# Shaping a nanobody against human kininogen-1

The target is a cystatin domain of human kininogen-1: CNDKDLFKAVDAALKKYNSQNQSNNQFVLYRITEATKTVGSDTFYSFKYEIKEGDCPVQSGKTWQDCEYKDAAKAATGECTATVGKRSSTKFSVATQTCQITPAE

The starting nanobody, numbered sequentially: QWQLVESGGGLVQAGGSLRLSCTASGFTISKSLVGWYRQTAGNEREWVAFIFGKRFTEYADSVKGRFTISRDNAKNTVYLQMNSLKPEDTAVYYCAASDLDDDYDDHWGQGTPVTVSS

Predicted complex (target, then binder):
Amino acid sequence: CNDKDLFKAVDAALKKYNSQNQSNNQFVLYRITEATKTVGSDTFYSFKYEIKEGDCPVQSGKTWQDCEYKDAAKAATGECTATVGKRSSTKFSVATQTCQITPAE
Amino acid sequence: QWQLVESGGGLVQAGGSLRLSCTASGFTISKSLVGWYRQTAGNEREWVAFIFGKRFTEYADSVKGRFTISRDNAKNTVYLQMNSLKPEDTAVYYCAASDLDDDYDDHWGQGTPVTVSS
């Protein structure tokens, strides 16, 4: 498995999630828990990943890579499943994504 | 214009330590997927470690527990701390960055040689 392309796929999925979610802050990658690569006429990455609410406002101009996690007691968390298609060495398209968010206590 | 420069390589005795540096110019390392690779003559480059975001790191099994990847955003630099070095770690070490703010273009440094003597 090409770990570099998996990470690009995860970045694409998380950026799409952050662009669409209604939260005040960006969510930040915490862990990738399952990943498979399917090679056919197109290459797809299917994976599960965990996210935690970060300290960057969604309108800050930053992306999740620049953010720290919020304090654990105040941070929402999420578990996501995604499938991302590799269109080229530089282009990744999110085909599906479902995230379940647990609010902060 | 975009450039990665590795440094810190050299000759070291087995059991010793080295810290490699990979400094970026023309782009922001904190917004990149950065990896270290190594290569011996006649072989393909071998992945060693990745850093992704502020805290996500992964390592090849052959270096887990001995190597640590880290990042200093103020210096736009990624480090590879190599401890408990073995002769098998002898290689030219390359850093590579994928820019995550644009298309996922890859950039490679020129490499820094590391020799571990027995």
């Amino acid at each position: 498995c090409n770990d570099k392309d998996l990470f690009k796929a995860v970045d694409a999925a998380l950026k799409k999630y952050n662009s669409q979610n209604q939260s005040n802050n960006q969510f930040v990658l915490y862990r990738i828990t399952e990943a498979t690569k399917t090679v056919g006429s197109d290459t797809f990455y299917s994976f599960k990943y965990e996210i935690k609410e970060g300290d960057c406002p969604v309108q800050s101009g930053k992306t999740w890579q620049d953010c720290e996690y919020k304090d654990a007691a105040k941070a929402a968390t999420g578990e996501c499943t995604a499938t991302v298609g590799k269109r080229s060495s530089t282009k990744f398209s999110v085909a599906t994504q479902t995230c379940q968010i647990t609010p902060a206590e | 214009q975009w450039q990665l420069v590795e440094s810190g390589g050299g000759l070291v005795q087995a059991g010793g330590s080295l810290r490699l540096s990979c400094t970026a110019s023309g782009f922001t390392i904190s917004k990149s997927l950065v990896g270290w690779y190594r290569q011996t003559a006649g072989n393909e480059r071998e992945w060693v470690a990745f850093i992704f975001g502020k805290r996500f790191t992964e390592y090849a099994d052959s270096v887990k527990g001995r190597f640590t990847i880290s990042r200093d955003n103020a210096k736009n630099t990624v480090y590879l701390q190599m401890n408990s070095l073995k002769p098998e770690d002898t290689a030219v070490y390359y850093c590579a960055a994928s820019d995550l703010d644009d298309d996922y273009d890859d950039h490679w440094g020129q490499g820094t040689p590391v020799t571990v003597s027995s």

Every structure here, and every gain, loss or tie, is a computational estimate rather than a measurement.

## Arginine in place of Lys31, glycine in place of Arg55, glutamate in place of Tyr104

The starting nanobody has no reliably predicted position on the target. What does one replacement in each binding loop (CDR) do?

The candidate scores below the parent sequence and is dropped. Its placement is also uncertain, so contacts offer no explanation.

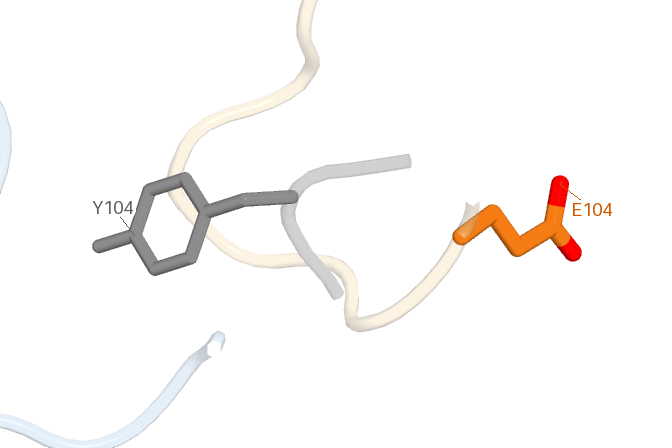
Glutamate in place of Tyr104, with the old binder overlaid on the new pose (old side chains gray, new ones orange, target residues blue when near enough to appear). Throughout, dashed lines are the polar contacts of just the one model drawn; the text goes by what most predictions agree on, which may be fewer bonds.

## Alanine in place of Tyr104, isoleucine in place of Asp106

With the parent's contacts still unknown, what comes of removing a ring and a negative charge from CDR3?

The calculation disfavors the pair, and the starting sequence stays. Again, no dependable arrangement emerges.

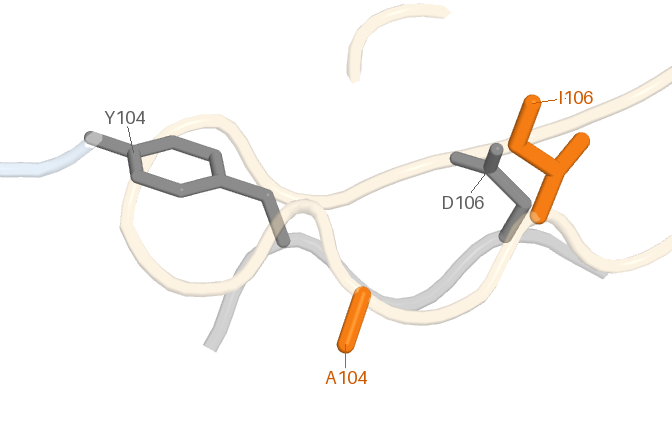
Alanine in place of Tyr104 and isoleucine in place of Asp106, with the old binder overlaid on the new pose.

## Arginine in place of Lys31, valine in place of Phe56, glutamate in place of Asp102

These replacements preserve the charges in CDR1 and CDR3 while shrinking a hydrophobic side chain in CDR2. How does the candidate fare?

It scores above the parent sequence and takes its place. The binder now has a defined position: its Arg31 forms a salt bridge with target Asp66, and its Val56 rests against target Leu29, while Glu102 finds no steady partner. Charge pairing and hydrophobic fit plausibly help, though their contributions cannot be separated.

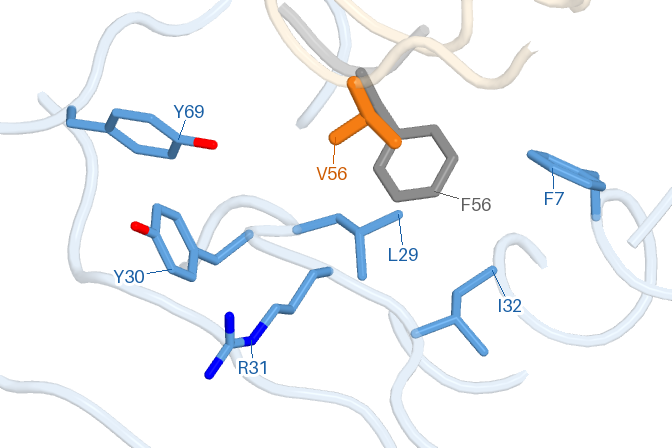
Valine in place of Phe56, with target Phe7, Leu29, Tyr30 and Tyr69.

## Leucine in place of Ile29, lysine in place of Arg31, phenylalanine in place of Val56

Binder Ile29 in CDR1 makes no lasting contact, whereas Arg31 and Val56 meet target Asp66 and Leu29. What happens when the first changes and the other two revert?

The modelled interface deteriorates, so the parent stands. Lys31 only grazes target Gln65 and Asp66. Phe56 spreads across target Phe7 and Leu29 through Ile32, but that broader contact may not repay the lost salt bridge.

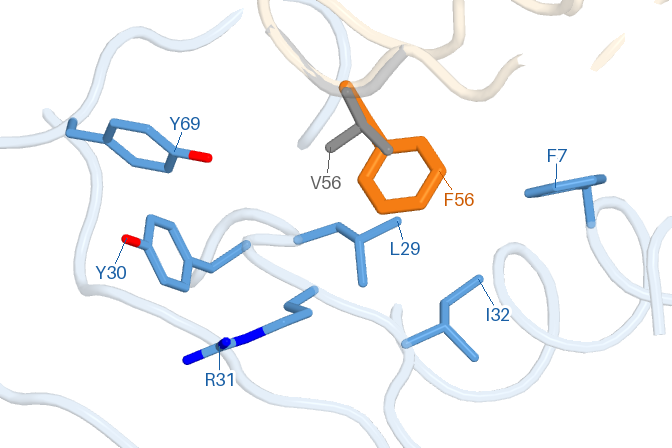
Phenylalanine in place of Val56, with target Phe7 and Leu29 through Ile32.

## Valine in place of Glu58

Glu58 in CDR2 lies against target Phe7. How does a small nonpolar side chain compare?

Valine is favored by the calculation and carried forward. It touches the same ring, so the gain may come from removing a charge beside a hydrophobic surface, at least in this sequence.

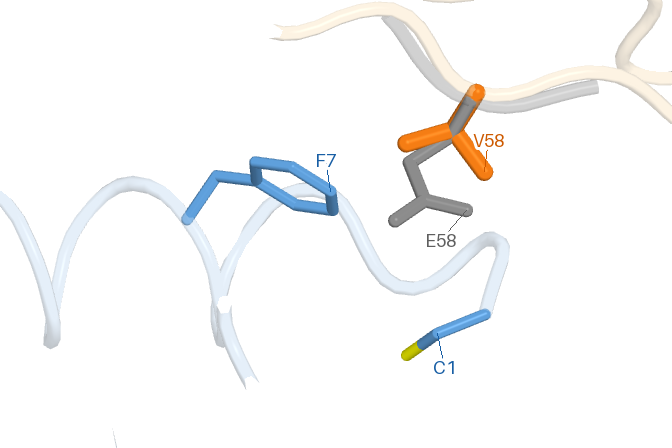
Valine in place of Glu58, with target Cys1 and Phe7.

## Tyrosine in place of Ser30, methionine in place of Leu33, tryptophan in place of Asp106

In CDR1, Ser30 hydrogen-bonds to target Asp66, and Leu33 contacts target Lys4 and Phe7. Asp106 in CDR3 forms salt bridges with target Lys4 and Lys8. What do longer or bulkier side chains do here?

The candidate scores far below the parent sequence and is discarded. It can no longer be placed reliably, perhaps through crowding or the missing acidic partner for the lysines.

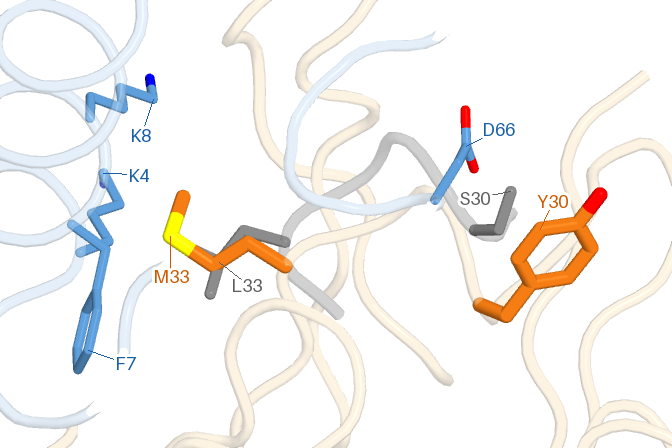
Methionine in place of Leu33 and tyrosine in place of Ser30, with target Lys4, Phe7, Lys8 and Asp66.

## Arginine in place of Ser30

Ser30's hydrogen-bond partner, target Asp66, is negatively charged. What follows from offering it another positive charge?

The calculation disfavors arginine, and serine stays. Arg30 leans on target Gln65 and Asp66 without forming a salt bridge, while binder Arg31 shifts its packing to Gln65 and binder Lys54 loses its hydrogen bond to the Asp66 backbone. The long side chain seems to disturb its neighbors.

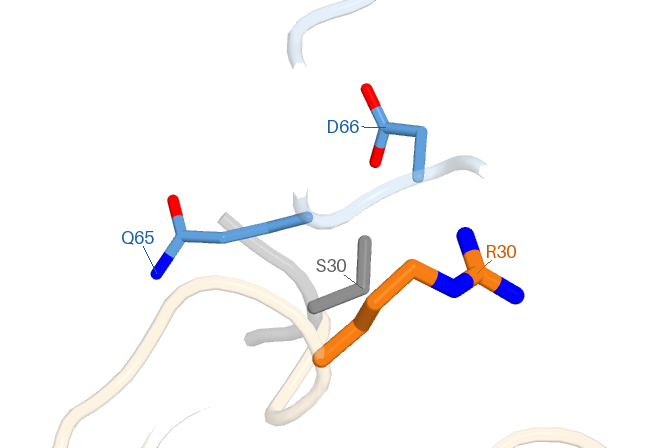
Arginine in place of Ser30, with target Gln65 and Asp66.

## Methionine in place of Phe52, glutamate in place of Asp101

Phe52 in CDR2 contacts target Phe7, Val10, Asp11, Leu29 and Trp64, while Asp101 in CDR3 skims target Lys15 and Thr63. How do more flexible side chains fare?

The modelled interface improves slightly, and both are kept. Met52 contacts just target Phe7 and Trp64, Glu101 brushes target Lys15, and binder Ser30 loses its hydrogen bond. Methionine may adapt well to the rings, but the contacts do not clearly explain the gain.

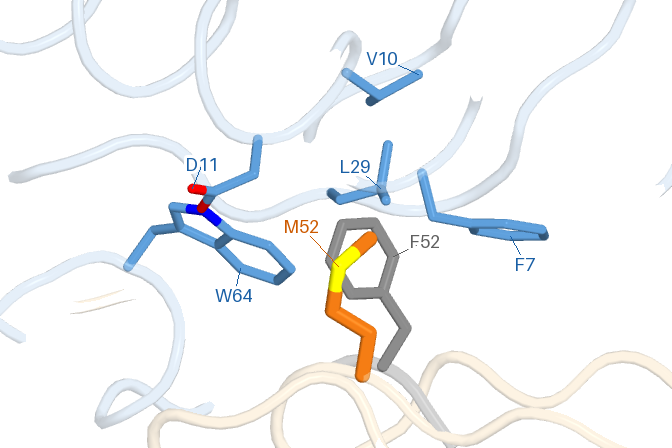
Methionine in place of Phe52, with target Phe7, Val10, Asp11, Leu29 and Trp64.

## Glutamate in place of Val58, phenylalanine in place of Ser98, glycine in place of Asp99

Val58 touches target Phe7. In CDR3, Ser98 scarcely reaches target Lys4 and Lys8, and Asp99 has no stable partner. What results from restoring glutamate while reshaping this loop?

The candidate scores above the parent sequence and succeeds it. Glu58 still meets Phe7, Phe98 lies along Lys4, and Gly99 grazes Lys8. Binder Leu100 gains contact with Lys8 as Tyr104 lets go, and Ser30 regains its hydrogen bond. Since valine was favored on its own earlier, the CDR3 pair probably supplies the gain, perhaps by covering the lysines' hydrocarbon stems.

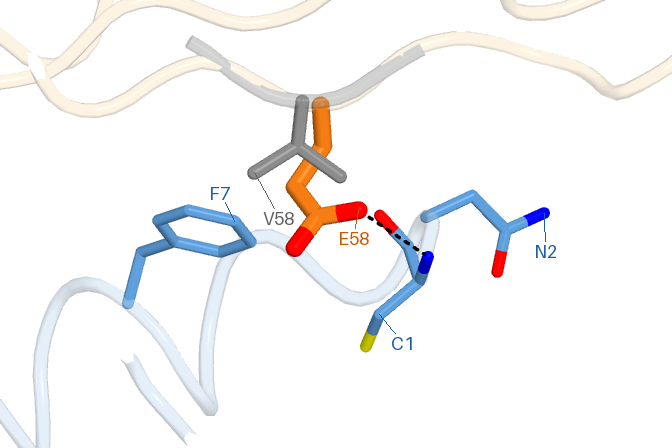
Glutamate in place of Val58, with target Cys1, Asn2 and Phe7.

## Serine in place of Thr28, leucine in place of Ile29, arginine in place of Ser32

None of these CDR1 residues consistently touches the target. Does replacing them matter?

The modelled interface deteriorates, and the parent is retained. The new residues also lack partners, so the effect is presumably indirect. Binder Glu101 gains a salt bridge with target Lys15, while binder Ser30 and Leu100 lose hydrogen bonds.

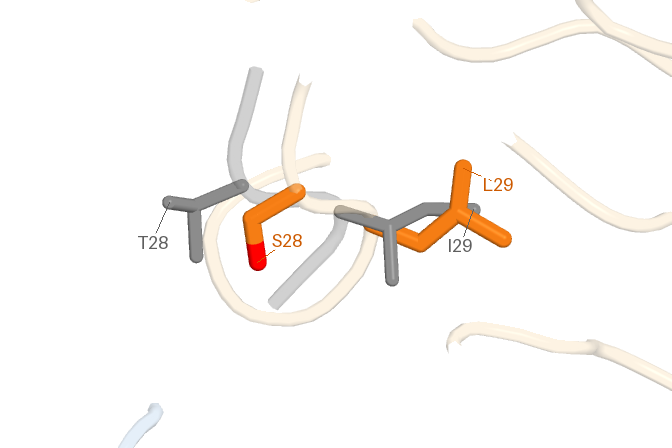
Serine in place of Thr28 and leucine in place of Ile29 on the binder.

## Tyrosine in place of Ser30, asparagine in place of Val56

Ser30 hydrogen-bonds to target Asp66, and Val56 sits against target Leu29 and Tyr30. What do a ring and an amide bring?

The calculation strongly disfavors them, and neither is kept. Tyr30 contacts Asp66 without the hydrogen bond, while Asn56 bonds to the backbone of target Leu29 and Tyr30. Bulk in CDR1, or the cost of stripping water from asparagine, may outweigh those new bonds.

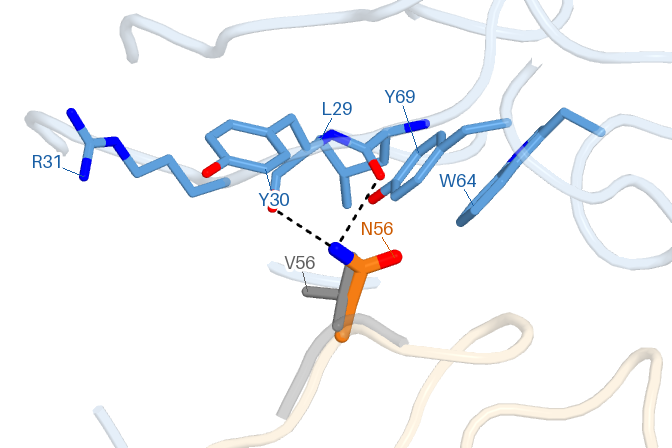
Asparagine in place of Val56, with target Leu29, Tyr30, Trp64 and Tyr69.

## Asparagine in place of Arg31, leucine in place of Met52

Binder Arg31 pairs with target Asp66, and Met52 contacts target Phe7 and Trp64. What if both are shortened?

The candidate scores about level with the parent sequence, which stays. Asn31 only brushes target Thr63 and Asp66, while Leu52 keeps both aromatic contacts. Either the salt bridge is dispensable here or other changes offset its loss.

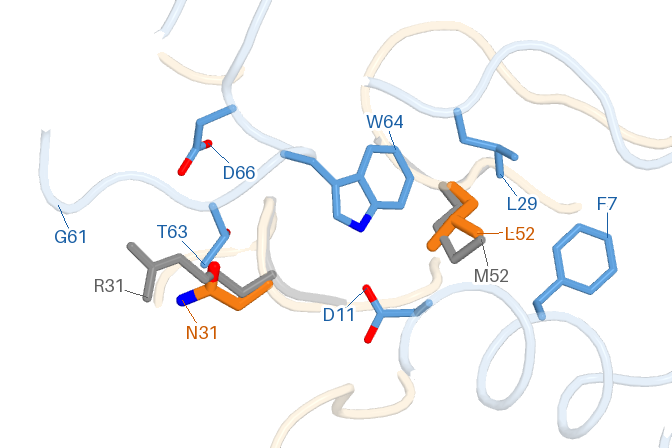
Leucine in place of Met52 and asparagine in place of Arg31, with target Phe7, Thr63, Trp64 and Asp66.

## Tyrosine in place of Arg31 and Met52, glutamine in place of Phe98

Binder Arg31 meets target Asp66, Met52 the two target rings, and Phe98 target Lys4. How does redistributing aromatic side chains among them play out?

The modelled interface deteriorates sharply, and the candidate is set aside. No trustworthy placement remains, so crowding at position 52 and lost packing at 98 are only guesses.

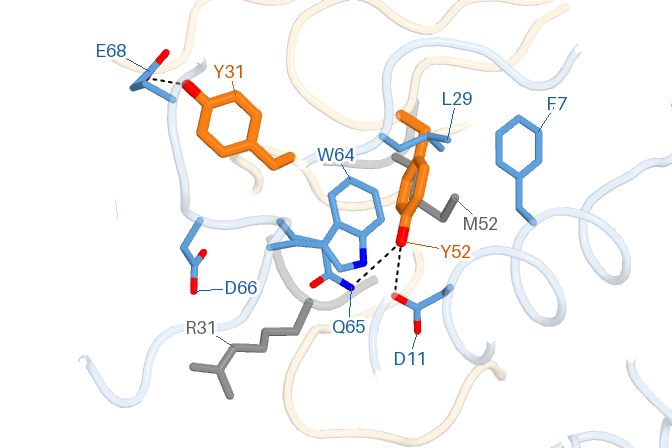
Tyrosine in place of Met52 and Arg31, with target Phe7, Trp64 and Asp66.

## Serine in place of Thr28, arginine in place of Ser32, glutamate in place of Tyr104

Thr28 and Ser32 in CDR1 lack steady contacts, and Tyr104 in CDR3 now just grazes target Thr90. What does this combination do?

It is slightly favored and becomes the parent sequence. Ser28 and Arg32 remain unpartnered, and Glu104 still only grazes Thr90. Binder Glu101 gains a salt bridge with target Lys15, and Glu102 a backbone hydrogen bond to Thr90. Those shifts also accompany the disfavored candidate containing Ser28 and Arg32, so they cannot explain the difference. Keeping Ile29 or adding an acid to CDR3 may matter.

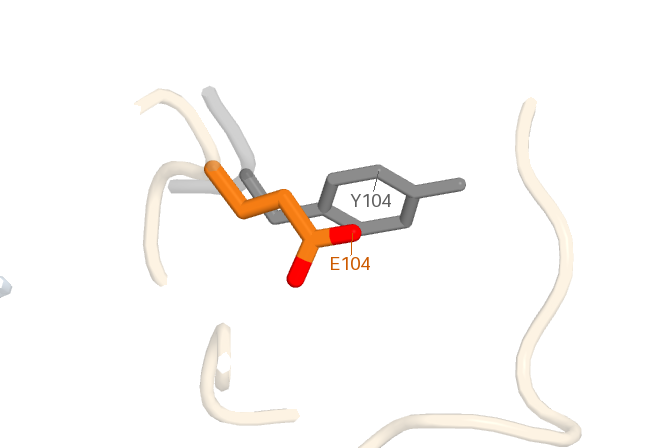
Glutamate in place of Tyr104, with no target residue near enough to show.

## Isoleucine in place of Leu33

Leu33 in CDR1 nestles against target Lys4 and Phe7. Does moving its branch point make a difference?

The candidate scores below the parent sequence, so leucine stays. Ile33 keeps Phe7 but trades Lys4 for target Lys8, and binder Arg55 loses contact with target Tyr69. Although other contacts form, branching nearer the backbone may seat the binder less well.

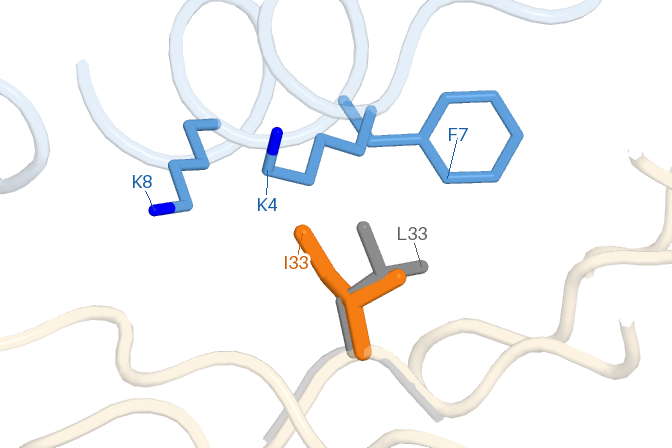
Isoleucine in place of Leu33, with target Lys4, Phe7 and Lys8.

## What this target wants from a binder

The best design scores far above the start and has a confidently predicted interface: QWQLVESGGGLVQAGGSLRLSCTASGFSISRRLVGWYRQTAGNEREWVAFIMGKRVTEYADSVKGRFTISRDNAKNTVYLQMNSLKPEDTAVYYCAAFGLEEDEDDHWGQGTPVTVSS

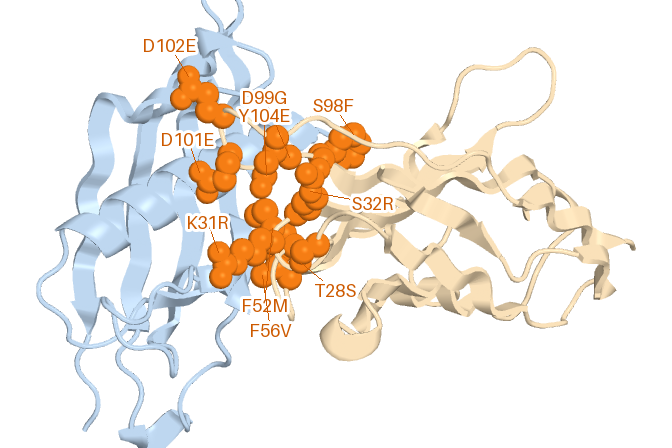
The final complex, with the target pale blue, the binder pale orange and side chains that differ from the start as orange spheres.

The predictions favor a hydrophobic center, with binder Leu33, Phe50 and Met52 around target Phe7, Val56 against target Leu29, and Phe98 and Leu100 along target Lys4 and Lys8. Leucine is preferred to isoleucine at 33 and appears tolerated at 52. Position 58 ends as glutamate, although valine is favored in the only isolated comparison.

Complementary charges surround this center. Binder Arg31 pairs with target Asp66, and binder Lys54 and Arg55 with target Glu68. In CDR3, Glu101, Glu102 and Asp106 pair with target Lys15, Lys91 and Lys8, respectively.

The calculation favors keeping binder position 30 small, even though its hydrogen bond comes and goes. Asparagine at 56, tyrosine at 31 or 52, methionine at 33, glutamine at 98 and tryptophan at 106 all warrant caution, though each appears only alongside other replacements in a strongly disfavored candidate.